Nanobody designs against a Marinobacter ComF family protein

A proline, one of three clustered in a surface loop, sits in the middle of this site on a ComF family protein from Marinobacter. Around it lie a second loop and several glutamates. The binder is a nanobody (VHH), and both chains are numbered sequentially as shown.

Target: MKHPPAFDSSFIPWRYQYPLDGMIGRYKYRGQRKFGRPLIADFADLVQKARLDGAIAMPEVLVPAPMDARRRRQRGFNQAQDIAETIASALDLPVANGLVRRVRRVRSQRELNREARLANLRGVFEVIPPVPERIAIVDDVVTTGATVRVLSSALREAGARDIQVWALARTPG

Starting nanobody: QVQLVESGGGLVQAGGSLRLSCAASGFIYRIAFVAWYRQAPGKEREWVAAIYNTSGKTKYADSVKGRFTISRDNAKNTVYLQMNSLKPEDTAVYYCYVNGSNEYWGQGTQVTVSA

In silico complex, binder last:
């Protein structure tokens, strides 16, 4: 039996492969934000163009995908939040900080199949009401989509009605 | 540093009304929503009402629908909670909350509803 889609639409313009994988990877792991700024600016321009072309609707808020606290301490920042705040500034949209928290550490998802990834993520997110009706989840890279699906389901249960996923890139396959 | 200041709490008899106010001491960048929460003795803090900045839409917890109204005066940088038909179970400390560039909480104002 198929489940209903957890989110309603996505805007993910790029593929996570050469040369983009090095650019995002450098930004992601080393805190070298200046290398990512042109890419994020290009992304914001693409989102605005898609809005003007009618390909996407504007959300009420941006929701950065949460990062677990240990990883945040290691990096000193949340990449998704950085991206969301840059997009928010460029598009005059608010960021809903603190709406979603990661409450449980998860195993690496790299070698898990889809069903195991979903099971690994269950109960990971706490959503603090109230939840705006139209939101866009922001992340840097979407892989299998398991994380954004689990997060989307939690937000929908809490009252969201139109959930978009915006990310710089997705992995092939 | 921006501070939220609640006012308008007090003692009121059941069936009565109170109007709470929440004023910000400064500018809060990119507000997503403003909300009221409350916490009764021995209970967890619970959401009561919210107003979304972009749409202006309001939402209410089931326990207060039809009795409470959240509103905003942008000229005064103030958010209100009109509480009508108050019940003893509405007794709590009421907190103003702003979700924007950061999370901001007020200090709380006591509302006590006597039978």
């Amino acid at each position: 039996m198929k489940h209903p889609p957890a989110f309603d639409s996505s805007f993910i313009p790029w593929r996570y492969q050469y040369p983009l994988d090095g650019m995002i990877g450098r930004y992601k792991y080393r805190g070298q934000r200046k290398f990512g700024r042109p890419l994020i600016a290009d992304f914001a321009d693409l989102v605005q163009k898609a809005r003007l072309d009618g390909a996407i609707a504007m959300p009420e808020v941006l929701v950065p995908a949460p990062m677990d606290a240990r990883r945040r301490r290691q990096r000193g920042f949340n990449q998704a939040q950085d991206i969301a705040e840059t997009i928010a500034s460029a598009l005059d949209l608010p960021v809903a900080n603190g709406l979603v928290r990661r409450v449980r550490r998860v195993r690496s998802q790299r070698e898990l199949n889809r069903e195991a990834r979903l099971a690994n993520l269950r109960g990971v997110f706490e959503v603090i009401p109230p939840v705006p009706e139209r939101i866009a989840i922001v992340d840097d890279v979407v892989t299998t989509g398991a994380t954004v699906r689990v997060l989307s389901s939690a937000l929908r249960e809490a009252g969201a009605r139109d959930i978009q996923v915006w990310a710089l890139a997705r992995t092939p396959g | 540093q921006v501070q939220l200041v609640e006012s308008g709490g007090g003692l009121v008899q059941a069936g009565g009304s109170l109007r709470l106010s929440c004023a910000a001491s400064g500018f809060i960048y990119r507000i997503a929503f403003v909300a009221w929460y409350r916490q009764a003795p021995g209970k967890e803090r619970e959401w009561v009402a919210a107003i979304y900045n972009t749409s202006g839409k309001t939402k209410y917890a089931d326990s207060v629908k039809g009795r409470f109204t959240i509103s905003r005066d942008n000229a005064k940088n103030t958010v209100y909670l009109q509480m009508n038909s108050l019940k003893p179970e509405d007794t709590a400390v009421y907190y103003c909350y702003v979700n924007g560039s950061n999370e901001y909480w007020g200090q709380g104002t006591q509302v006590t509803v006597s039978a």

Every structure and outcome here comes from computational prediction, with nothing measured at the bench.

In the starting model, the nanobody's F33, A35, W47 and A50 surround that proline, the target's P130. CDR1 also rests on target P94, CDR2 reaches toward E60 and V131 to E133, and CDR3 runs along A96 to G98. Each design is compared with the current lead, initially the starting nanobody.

1. Y52→T/T54→G, both in CDR2, ranks lower than the start. Y52 packs against target V131 and P132 and hydrogen-bonds to the V131 backbone, while T54 only grazes E60 and P94. The variant has no reliable docked model. Losing the ring is a plausible cause, but glycine may also loosen the loop, and neither change is carried forward.

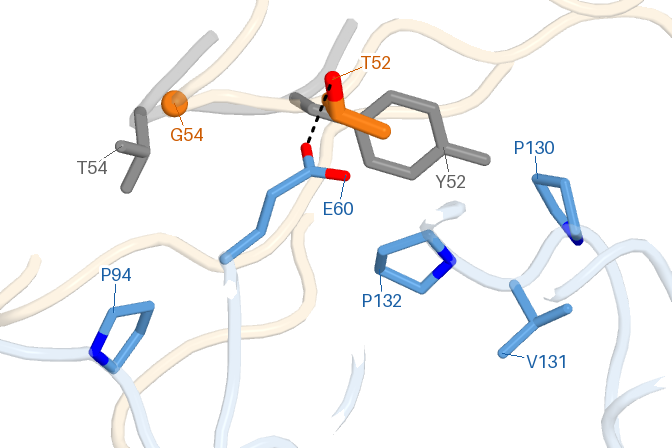
Y52→T/T54→G near target E60, P94 and P130 to P132, with old side chains gray, new ones orange and target residues blue. Only one of the repeated predictions is pictured each time, with dashes for its possible hydrogen bonds; the description keeps to bonds found in a majority of the models.

2. S101→D/E103→R, in CDR3, scores above the start and becomes the current lead. D101 keeps the backbone hydrogen bond to target N97 and adds bonds to the V95 backbone. R103 lies against N97 and G98, where glutamate met only G98. Elsewhere, the nanobody's R30 gains a bond to the target's L93 backbone, while G100 loses its bond to N97, and A32 and N99 leave A96. With so much shifting, neither change can take sole credit.

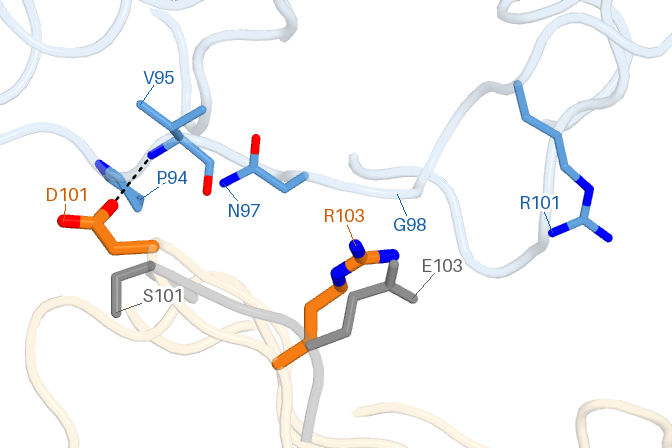
S101→D/E103→R beside target P94, V95, N97 and G98.

3. Y52→H in CDR2 scores level with the current lead and is not kept. Histidine still covers target P132 but gives up tyrosine's packing and hydrogen bond at V131. The nanobody's S55 loses its bond to E60, and G100 regains its bond to N97. A smaller ring apparently suffices, which suggests the tyrosine hydroxyl is dispensable.

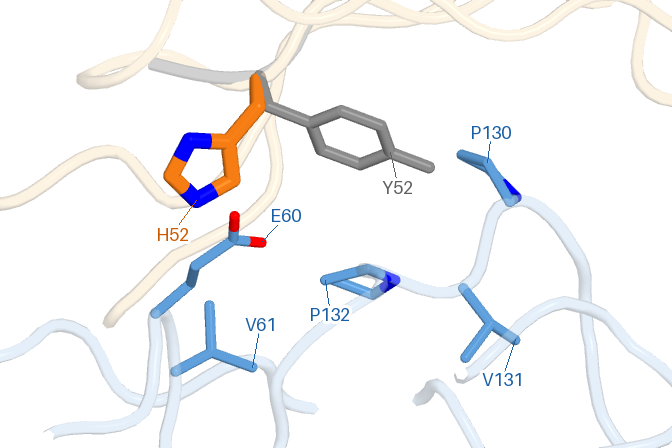
Y52→H with target E60 and P130 to P132.

4. T54→V/D101→S ranks higher, and the current lead takes both changes. In CDR2, valine settles on target P94, where threonine had no lasting contact. In CDR3, the restored serine gives up aspartate's bonds to V95 but hydrogen-bonds to target E85, a carboxylate likely to suit a hydroxyl better than another negative charge. The nanobody's A32 returns to A96, and G100 bonds to N97. Either change could account for the gain.

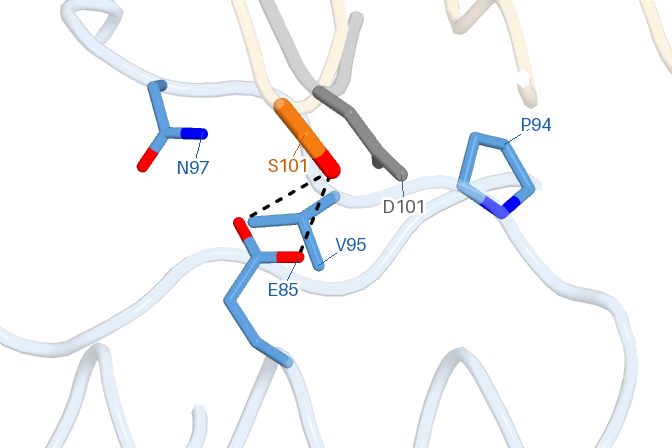
D101→S among target E85, P94, V95 and N97.

5. With N99→L in CDR3, predicted binding is far weaker, so asparagine stays. Its amide hydrogen-bonds to the backbone of target N97. Leucine is similar in size but cannot make that bond, and the variant finds no dependable pose. This lone change suggests that the exposed target backbone needs a polar partner here.

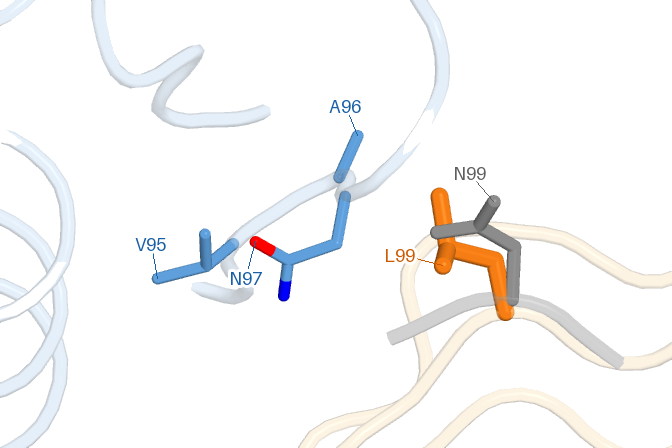
N99→L laid onto the earlier design's pose, beside target V95, A96 and N97.

6. K57→Y/K59→I, in CDR2, scores below the current lead and is dropped. K57 forms a salt bridge with target E133, despite the like charge of R134 nearby, and K59 hydrogen-bonds to the V131 backbone. Y57 instead packs against E133 and bonds to it, I59 touches P130, and the nanobody's Y52 gains a bond to the P130 backbone. These contacts seem a poor exchange for positive charges near an acid and backbone carbonyls, though the two lysines' shares are unknown.

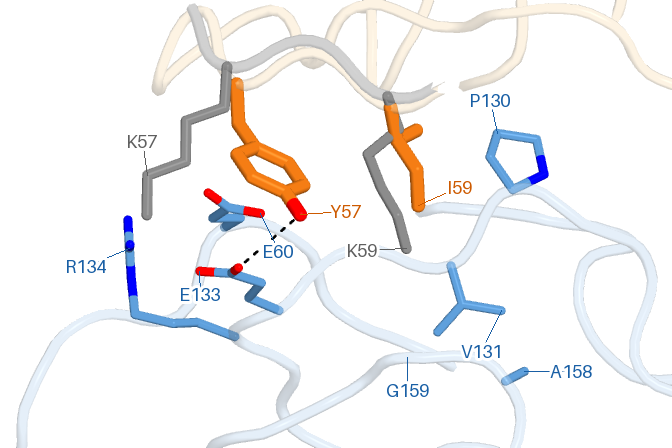
K57→Y/K59→I with target P130, V131, E133 and R134.

7. I31→F in CDR1 ranks higher and enters the current lead. Both side chains merely brush target P94, so direct contact does not explain the gain. The neighbouring R30 now packs on target D92, hinting that phenylalanine acts through the shape of the loop.

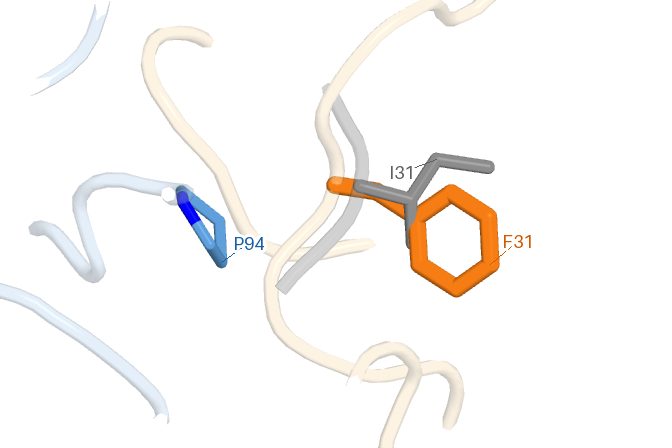
I31→F next to target P94.

8. S55→T in CDR2 leaves the ranking about where it was, and serine is retained. Serine hydrogen-bonds to target E60, whereas threonine packs against it. Either small side chain appears acceptable beside this glutamate.

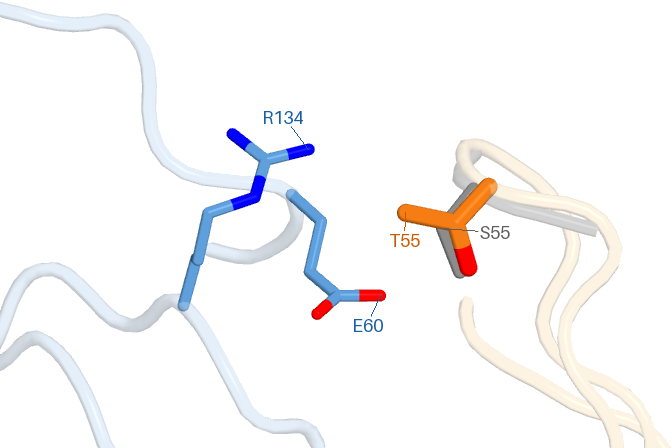
S55→T with target E60 and R134.

9. G100→R/S101→Y, in CDR3, scores far below the current lead and is discarded. Both original residues hydrogen-bond to target N97 through their backbones, and S101 also bonds to E85 and the V95 backbone. The variant cannot be placed with confidence. Backbone bonding needs a close approach, which either bulky side chain could obstruct.

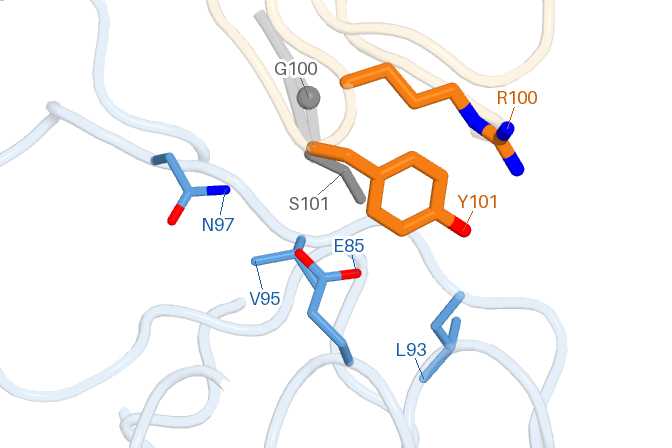
G100→R/S101→Y laid onto the earlier design's pose, near target E85, L93, V95 and N97.

10. Y97→S, at the base of CDR3, gives weaker predicted binding, so tyrosine remains. It hardly reaches the target's N97, and serine makes no consistent contact. Nearby, the nanobody's G100 shifts its bond to the N97 backbone, and R103 loses contact with target G98. The ring may matter mainly as a support for CDR3.

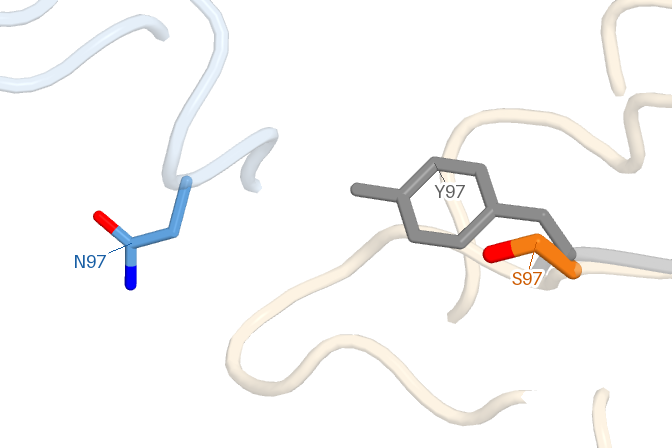
The nanobody's Y97→S beside the target's N97.

11. Y52→F in CDR2 scores above the current lead and replaces it. Removing the hydroxyl costs the hydrogen bond to target V131, but the ring now packs on P130 as well as V131 and P132. Since histidine also lost that bond without penalty, the likely requirement is a flat ring against this nonpolar stretch, and phenylalanine suits it best of those tried.

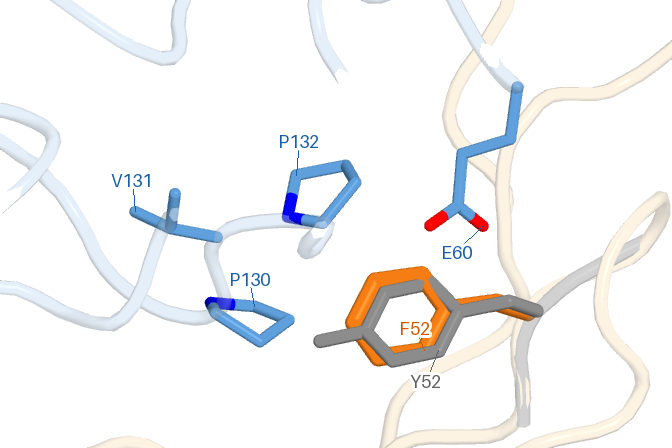
Y52→F with target E60 and P130 to P132.

12. R30→V/R103→N ranks about even with the current lead, which keeps both arginines. In CDR1, R30 lies along target D92 and L93 and bonds to the L93 backbone, while the shorter valine rests on P94. In CDR3, asparagine trades packing on target N97 for a bond to its backbone, and the nanobody's G100 and S101 pair with the backbones of N97 and V95. Neither arginine looks essential, although opposing effects could cancel.

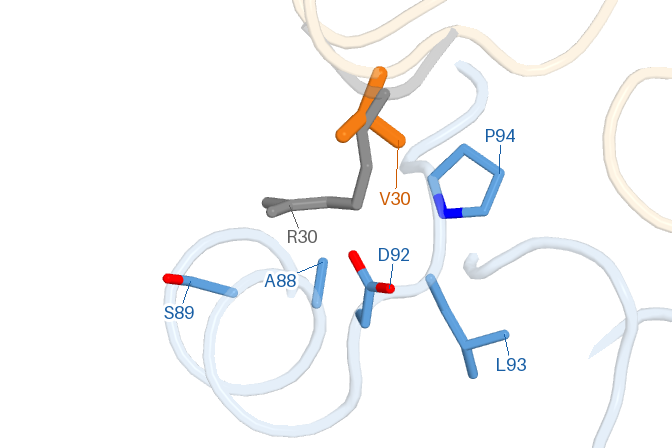
R30→V near target A88, D92, L93 and P94.

13. For S101→T in CDR3, predicted binding is essentially unchanged, and serine stays. Threonine preserves the hydrogen bonds to target E85 and N97 and adds packing on E85. A small hydroxyl-bearing side chain seems to be enough, with no evident benefit from the extra methyl.

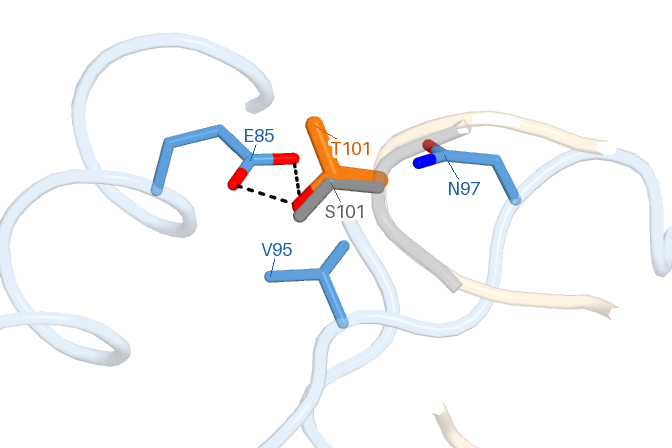
S101→T with target E85, V95 and N97.

14. R30→K/F33→S, in CDR1, ranks far lower and is set aside. R30 contacts target D92 and L93, while F33 spans L99 and P130, linking the site's two loops. No trustworthy complex emerges for the variant. Because position 30 accepted valine in design 12, losing the F33 ring is the likelier cause, though that change is not tested alone.

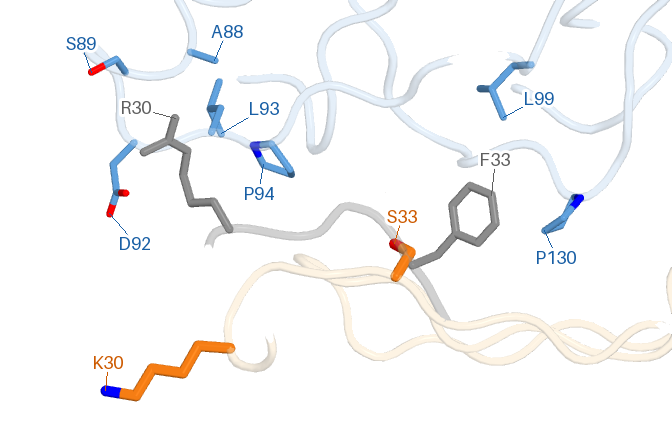
R30→K/F33→S laid onto the earlier design's pose, near target D92, L93, L99 and P130.

15. V54→T in CDR2 scores much like the current lead, and valine is kept. Valine packs on target E60 and P94. The similarly shaped threonine leaves P94, stays on E60 and bonds to its backbone. This even trade suggests that the gain in design 4 owed more to restoring S101, although the surrounding sequence has since changed.

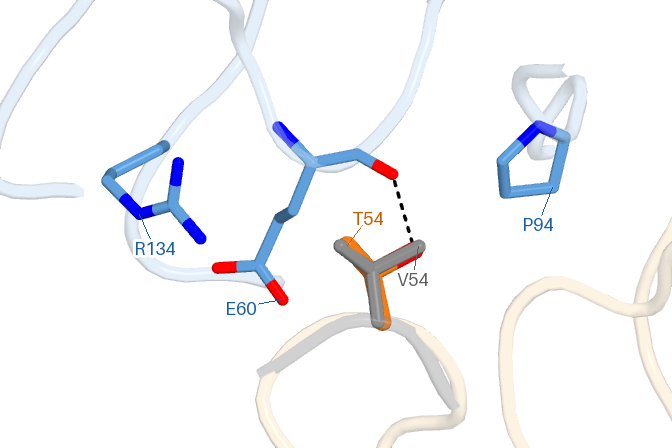
V54→T with target E60, P94 and R134.

16. With F52→A/G100→T, predicted binding is far weaker, and neither change is adopted. In CDR2, alanine removes the ring covering target P130 to P132. In CDR3, threonine adds a branched side chain where glycine's backbone bonds to target N97. The variant's placement is too uncertain to read contacts from. Either change could be responsible, as both positions also figure in earlier pairs that ranked lower.

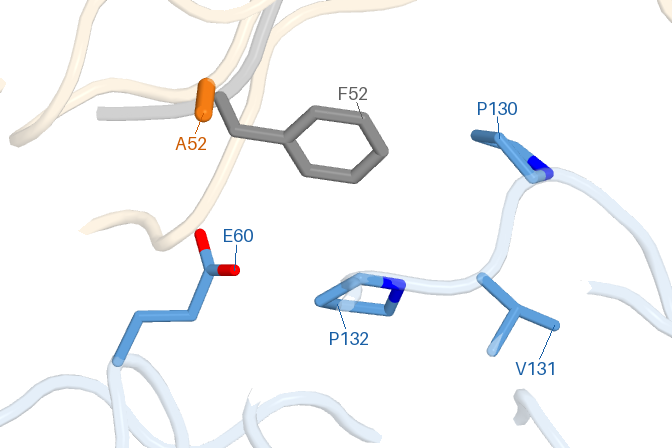
F52→A laid onto the earlier design's pose, with target E60 and P130 to P132.

The best overall is design 11, which carries I31→F, Y52→F, T54→V and E103→R, with S101 back as it began. It ranks far higher than the start, and its interface is predicted with confidence.

Final nanobody: QVQLVESGGGLVQAGGSLRLSCAASGFIYRFAFVAWYRQAPGKEREWVAAIFNVSGKTKYADSVKGRFTISRDNAKNTVYLQMNSLKPEDTAVYYCYVNGSNRYWGQGTQVTVSA

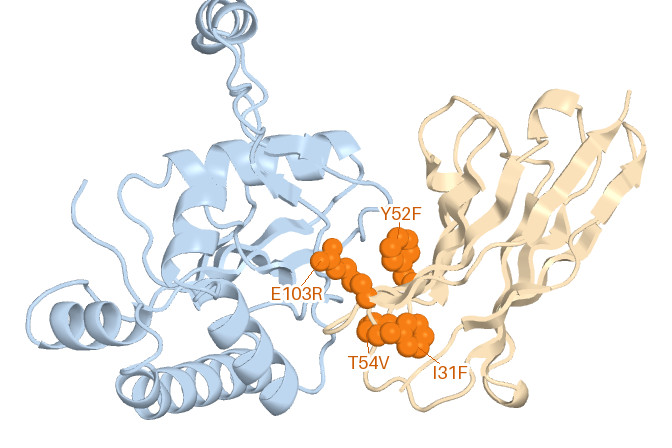
The whole final complex, with the target pale blue, the nanobody pale orange and side chains that differ from the start as orange spheres.

The predictions favor nonpolar cover for the target's proline-rich loop: phenylalanine at nanobody position 52 and probably an aromatic ring at 33. A35, W47 and A50 complete the enclosure of P130, and Y37 bonds to the P129 backbone, though these are never varied. At the loop's edge, the lysine pair at 57 and 59 is preferred for meeting E133 and nearby carbonyls.

Along the target's V95 to N97, the models favor a compact, polar CDR3, with asparagine at 99, probably glycine at 100, and serine or threonine at 101 facing E85. Rings at nanobody positions 31 and 97 appear to help indirectly. Positions 54 and 55 accept the similar small residues tried, and 30 and 103 seem adaptable, although every lead after the start has arginine in place of glutamate at 103.

The changes to avoid, by these predictions, are leucine at 99, serine at 97 and replacing both lysines with uncharged residues. On evidence from paired changes only, the same goes for stripping the rings from 33 or 52 and adding bulk at 100 or 101.